The target is the beta-lactamase-inhibitor-like, PepSY-like protein from Flavobacteriaceae.

Target sequence: MTSEAIHTEIIDRKTVDDIEIIQENPDNYPKGKSNIYAKNSEGKIVWYAELPLTGDIYPNPIQWNKSLNAKAKNWDEFYVDNQDTFTVSSWHSYTVSISYETGKIIQSEFTK

Starting nanobody, numbered sequentially along the chain: EVQLVESGGGLVQAGGSLRLSCVASGISIKDHSLAWYRQPPGNERDWVATISDDSTYYADSVKGRFTVSRDNAKNTLYLQMNSLEPEDTATYYCWDSYKGIWGQGTLVTVSS

All structures and outcomes here are computed, and none has been measured in an experiment.

The first variant is S33R/Y57I/S97H. In the starting binder, S33 in CDR1 hydrogen-bonds to target D12. Y57 in CDR2 lies along target I10 through R13 and hydrogen-bonds to that arginine, while S97 in CDR3 grazes target I62, Q63 and W64. With these swaps, the binder is predicted to hold the target far less firmly. No reliable pose emerges, so there are no new contacts to read and no way to divide the blame. The starting design remains the incumbent, the best design so far.

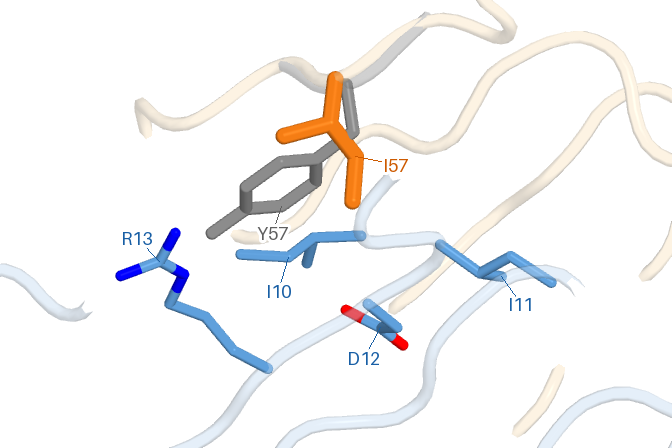
Y57I laid onto the earlier pose beside target I10 through R13, with the old side chain gray, the new one orange and target residues blue. Here and below, any dashes link polar atoms that lie close in one sampled model; the text counts only contacts that most of the models share.

Next comes D31G/S33T/K99I. Binder D31 has no lasting contact, S33 bonds to target D12, and K99 only brushes target Q63. The combination likely makes a much looser binder than the incumbent, and its position on the target is uncertain. Threonine keeps a hydroxyl but adds a methyl group, which may crowd the approach to target D12, although the other swaps could also be responsible.

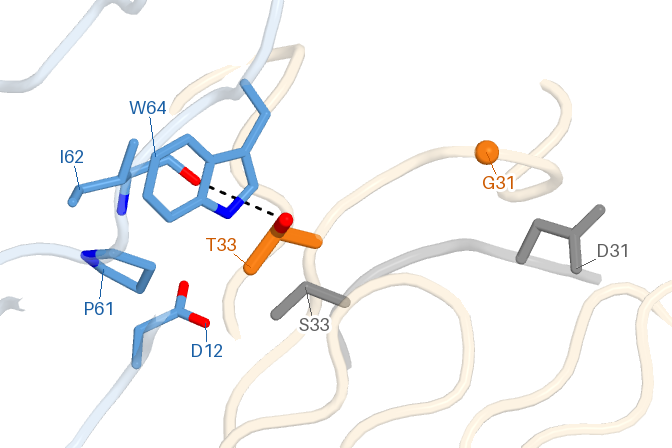
S33T and D31G, with target D12, P61, I62 and W64.

Y57G/S97T removes the ring that covers target I10 through R13 and adds a branch to the serine near target I62 through W64. The pair is computed to reduce affinity sharply, leaving no dependable pose. Glycine may leave CDR2 too flexible and short of contact, or threonine may fit poorly at binder position 97.

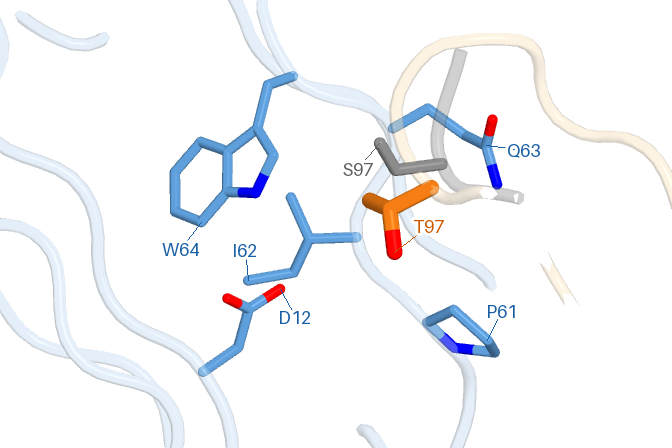
S97T, with target D12 and P61 through W64.

Y57N changes only the tyrosine that rests on target I10 through R13 and bonds to the arginine. Versus the incumbent, it is predicted to bind better, and it becomes the new incumbent. The asparagine touches only target I10, but contacts appear elsewhere. Binder T50 packs against target I11, and binder S97 gains both a hydrogen bond to target D12 and a backbone-to-backbone bond with target W64. In this background, the smaller residue may let the rest of the binder settle more closely.

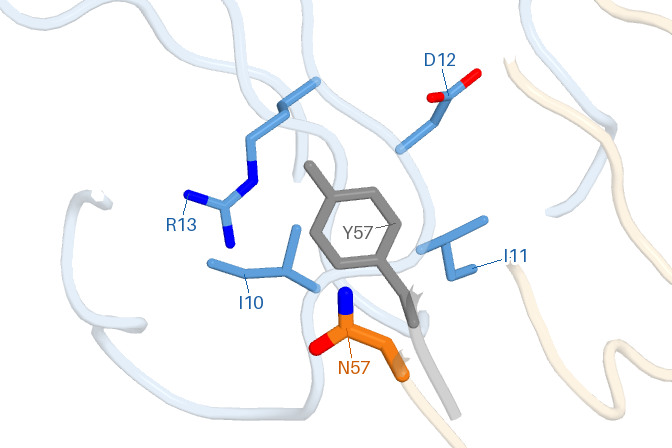
Y57N, with target I10, I11, D12 and R13.

D53E/K99S alters a CDR2 aspartate with no steady partner and the lysine that skims target Q63. With this pair, the modelled binder holds the target less firmly, and the variant is dropped. E53 finds no steady partner either, and S99 only grazes target Q63 and Y79. The pose shifts, costing binder W47 its packing on target E9 and I10, and binder T50 its packing on target I11. Those losses plausibly explain the result, though the cause of the shift is unclear.

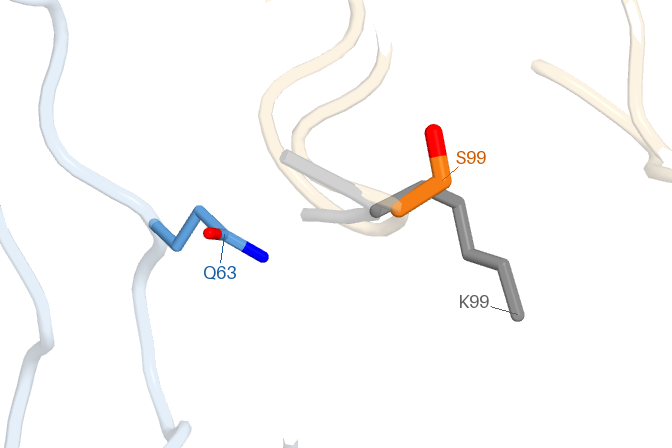
K99S near target Q63, with the old binder laid onto the new pose.

S33G/N57D replaces the serine bonded to target D12 and the asparagine resting on target I10. It likely makes a far looser binder, and no pose can be trusted. Glycine has no hydroxyl to offer target D12, and aspartate brings negative charge toward an already acidic stretch. Either could be costly.

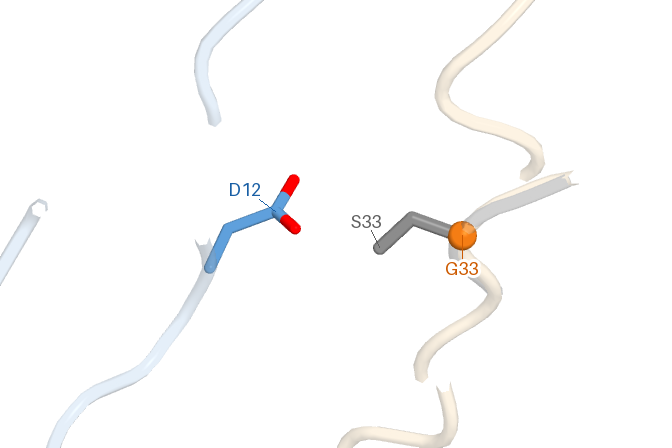
S33G laid onto the earlier pose, with target D12.

S97R acts alone on the serine that now bonds to target D12 and the backbone of target W64. The swap is predicted to be strongly affinity-reducing, with no well-defined complex. An arginine near an aspartate looks attractive on paper, but a salt bridge needs room. Where two backbones meet this closely, a long side chain probably cannot be accommodated.

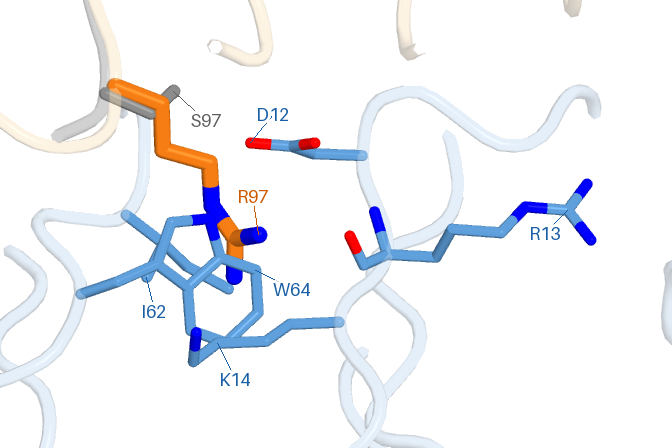
S97R laid onto the earlier pose, with target D12, R13, K14, I62 and W64.

S28T/N57Y changes a CDR1 serine with no regular contact and restores tyrosine where asparagine touches target I10. Versus the incumbent, it is expected to bind worse, so N57 stays. The tyrosine packs against target I10 and R13 and bonds to the latter, while binder D60 loses its packing on target E9. This agrees with the earlier single swap and suggests that the ring's local gains can carry a cost elsewhere, though S28T is not separately tested.

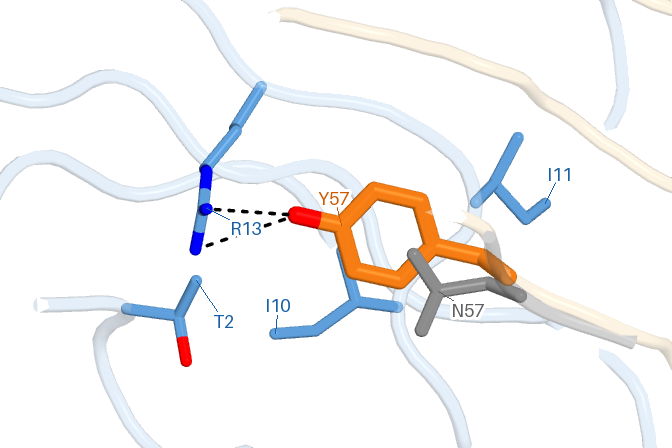
N57Y, with target T2, I10, I11 and R13.

In Y58R/S97L/Y98H, both tyrosines start with only glancing contacts, Y58 with target E9 and Y98 with target W64 and K66. S97 carries its bonds to target D12 and W64. With these swaps, the binder is predicted to grip far less firmly and has no convincing placement. Leucine is the natural suspect, since it is bulkier than serine and its side chain cannot hydrogen-bond, but it does not act alone here.

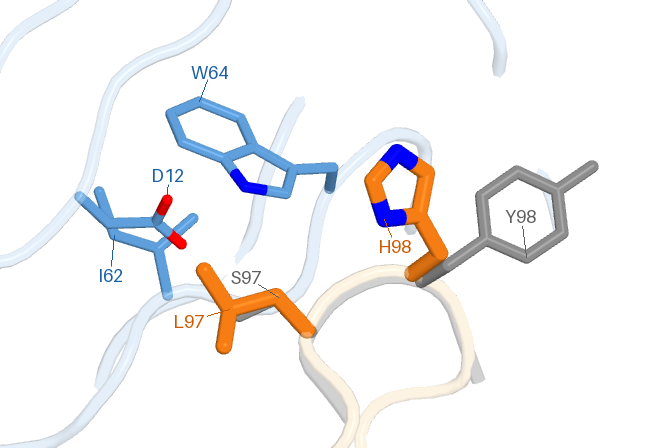
S97L and Y98H laid onto the earlier pose, with target D12, I62 and W64.

A59G/S97R pairs a change at an alanine that skims target E9 and N25 with another replacement of the serine bonded to target D12 and W64. The result is likely a much looser binder, again without a reliable pose. S97R is enough for such a loss by itself, and glycine at binder position 59 does not rescue it.

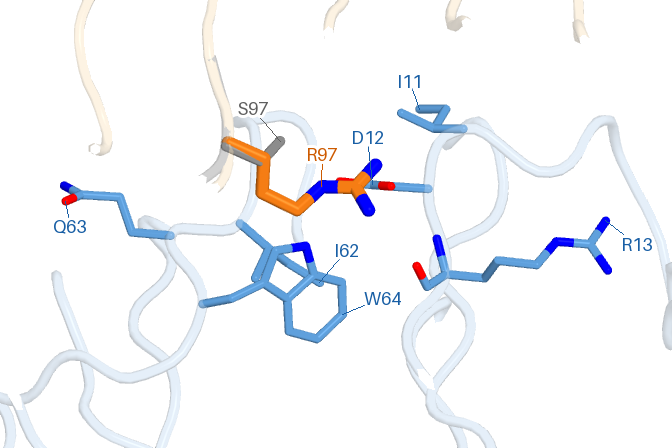
S97R laid onto the earlier pose, with target I11 through R13 and I62 through W64.

Y58G/A59N/S97L alters the two CDR2 residues that lightly touch target E9, along with the same bridging serine. It is computed to reduce affinity greatly, and the binding geometry is unresolved. Both variants carrying S97L fare alike, which supports a need for a small polar residue there, although removing the Y58 ring could also unsettle CDR2.

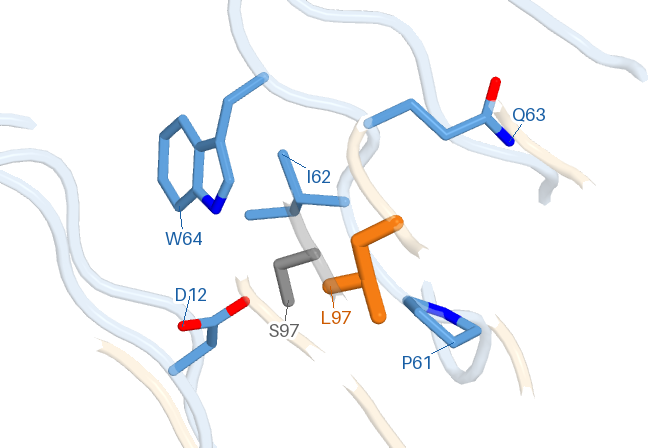
S97L, with target D12 and P61 through W64.

S33T/T50G/G100R reaches into all three CDRs. S33 bonds to target D12, T50 packs against target I11 and bonds to its backbone, and G100 grazes target Q63. Versus the incumbent, the variant is predicted to bind far worse, with no credible pose. Each swap has a possible cost: crowding at position 33, a lost hydroxyl at 50, and a large charged side chain at 100.

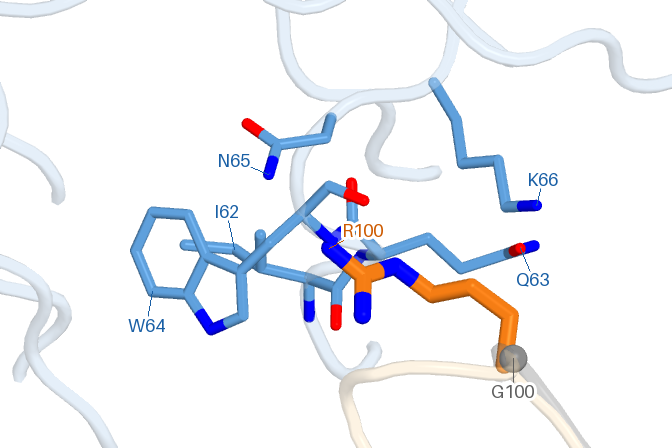
G100R laid onto the earlier pose, with target I62 through K66.

W95Y/K99S changes two CDR3 residues, the tryptophan lying against target P61 and Q63 and the lysine at the edge of target Q63. With this pair, the binder is predicted to hold the target more firmly, and both swaps join Y57N in the incumbent. Y95 keeps the packing on target P61 and adds a hydrogen bond to the backbone of target I62, while S99 remains peripheral. A ring that covers the proline and also reaches a polar backbone is an appealing explanation, though K99S may contribute.

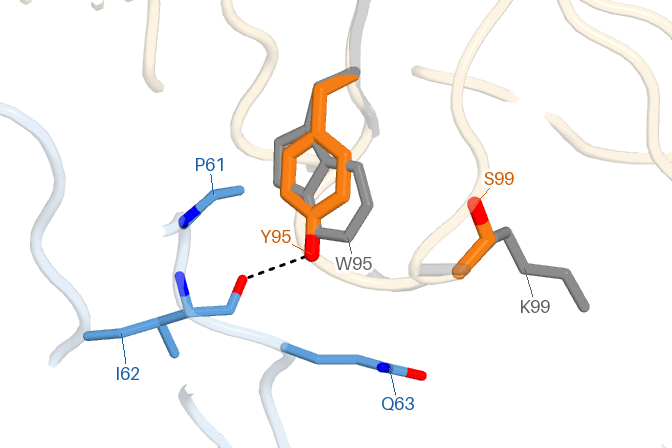
W95Y and K99S, with target P61, I62 and Q63.

S33H/Y95L replaces the serine bonded to target D12 and the tyrosine engaging target P61 and I62. It likely makes a far looser binder, one that cannot be placed with confidence. Leucine has neither the flat ring nor the hydroxyl of tyrosine, and histidine may be too large for the serine's site.

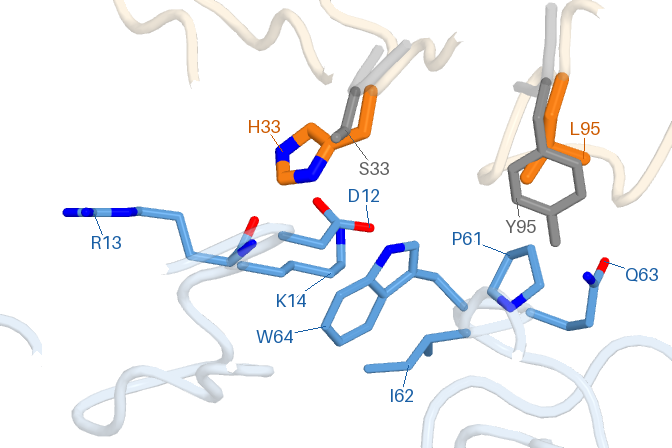
S33H and Y95L, with target D12 through K14 and P61 through W64.

T50S/D53E makes two conservative changes in CDR2. T50 bonds to the backbone of target I11, and D53 has no persistent contact. The pair is predicted to be affinity-enhancing and is carried forward. S50 keeps the backbone bond, while E53 lies along target R13, K14 and T15 and bonds to both the side chain and backbone of that threonine. These gains seem to outweigh its closeness to target E20, a like charge, and the loss of binder D60's packing on target E9. Glutamate made no such contacts in D53E/K99S, so its extra reach apparently helps only in a suitable background.

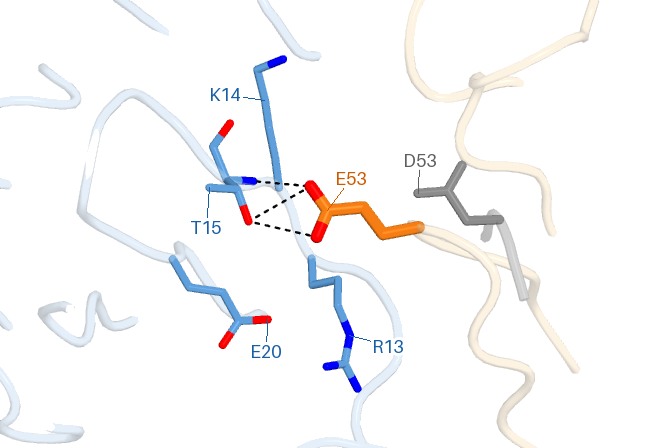
D53E, with target R13, K14, T15 and E20.

S33D/E53S swaps the partner of target D12 and the glutamate spanning target R13 through T15. Versus the incumbent, it is expected to bind far worse, and no clear pose is found. Aspartate at binder position 33 would face another carboxylate, and serine at 53 is probably too short to keep the glutamate's bonds.

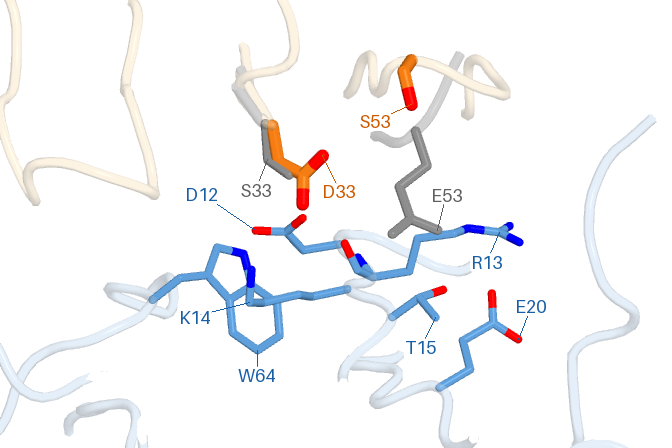
E53S and S33D laid onto the earlier pose, with target D12 through T15, E20 and W64.

S55R/Y58R puts arginines at two lightly engaged positions, S55 near target M1, T2 and R13, and Y58 near target E9. The modelled binder holds the target about as firmly as before, so the incumbent stays. R55 bonds to target T2 and the backbone of target M1, and packs against target T2 and R13 despite sharing the latter's charge. R58 stays marginal. Binder S52, N57 and S99 gain hydrogen bonds, but N57 loses its packing on target I10 and binder Y98 loses a backbone bond to target K66. The gains and costs appear to cancel.

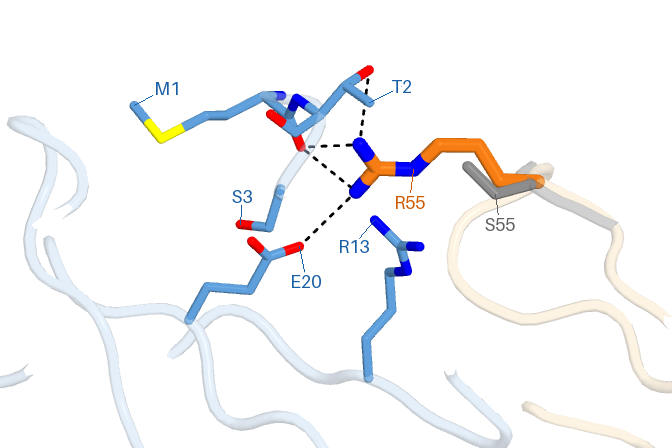
S55R, with target M1, T2, S3, R13 and E20.

S50G/S52A removes two CDR2 hydroxyls. S50 bonds to the backbone of target I11, and S52 sits against target D12 and R13. The pair likely makes a much looser binder, with no trustworthy pose. Both variants with glycine at position 50 fare this way, hinting that its hydrogen bond matters, but neither isolates the swap.

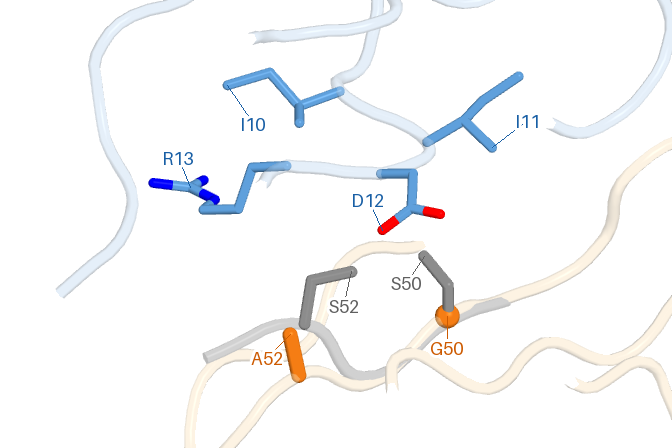
S52A and S50G laid onto the earlier pose, with target I10 through R13.

H32D/S55E/N57Y changes a CDR1 histidine with no steady contact, the serine skimming target M1, T2 and R13, and the asparagine on target I10. It is predicted to enhance affinity and becomes the incumbent. D32 has no steady contact and E55 only grazes target R13, while Y57 packs on target I10 and bonds to target R13. Elsewhere, binder E53 forms a salt bridge with that arginine, binder S52 bonds to its backbone, and binder D60 regains its packing on target E9. Tyrosine compared poorly with asparagine earlier, so its value probably depends on its neighbors, or the acidic swaps supply the gain.

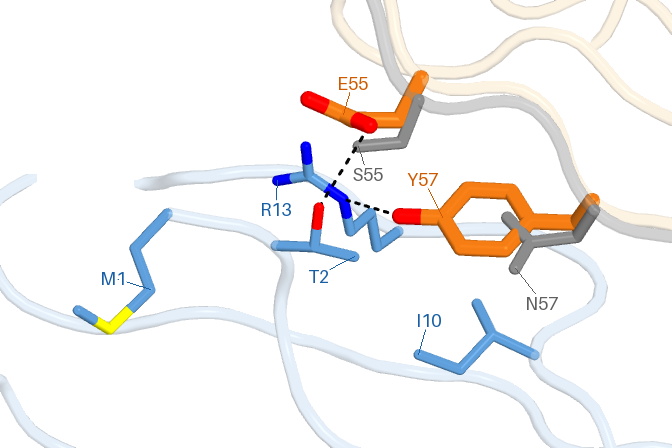
N57Y and S55E, with target M1, T2, I10 and R13.

This last variant is the best overall and is predicted to bind far better than the start, with a confidently modelled interface. It carries H32D/T50S/D53E/S55E/W95Y/K99S, with position 57 back at its original tyrosine.

Final sequence: EVQLVESGGGLVQAGGSLRLSCVASGISIKDDSLAWYRQPPGNERDWVASISEDETYYADSVKGRFTVSRDNAKNTLYLQMNSLEPEDTATYYCYDSYSGIWGQGTLVTVSS

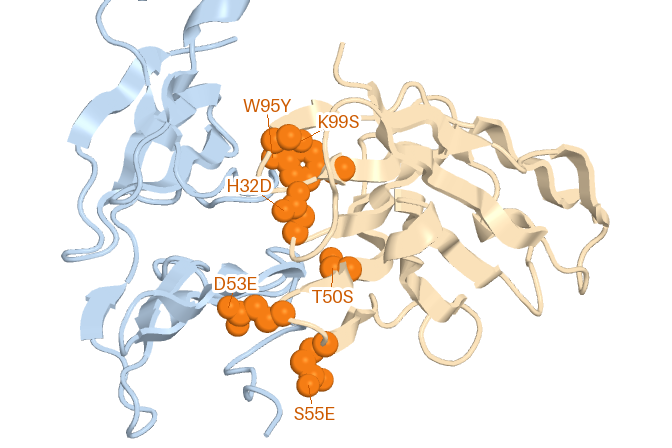
The whole final complex, with the target pale blue, the binder pale orange and side chains that differ from the start as orange spheres.

The predictions favor a binder that engages two stretches of the target, E9 through T15 and P61 through W64. At the center they favor small hydroxyl-bearing side chains. Binder S33, S52 and S97 all hydrogen-bond to target D12, and S97 also pairs with the backbone of target W64. Serine or threonine at binder position 50 bonds to the backbone of target I11.

Around this center they favor aromatic rings. Binder Y37, Y95 and W102 gather on target P61, with Y95 also bonding to the backbone of target I62. Binder Y98 packs on target W64 and bonds to target K14. The framework contributes further, with binder W47 covering target E9 through I11 and N25, D60 meeting target E9, and E44 resting on target W91, although no framework position is varied. Near target R13 and T15, the favored combination has a glutamate at binder position 53, long enough to reach both, and a tyrosine at 57. Asparagine does better at 57 in the original background, so these positions need to be judged with their neighbors.

The predictions disfavor bulk at binder position 97, most clearly arginine. Every variant that replaces S33 or S97, or strips the hydroxyls from positions 50 or 52, is computed to bind far worse, although nearly all carry other swaps too. Arginines at the peripheral positions 55 and 58 are tolerated together but bring no predicted gain.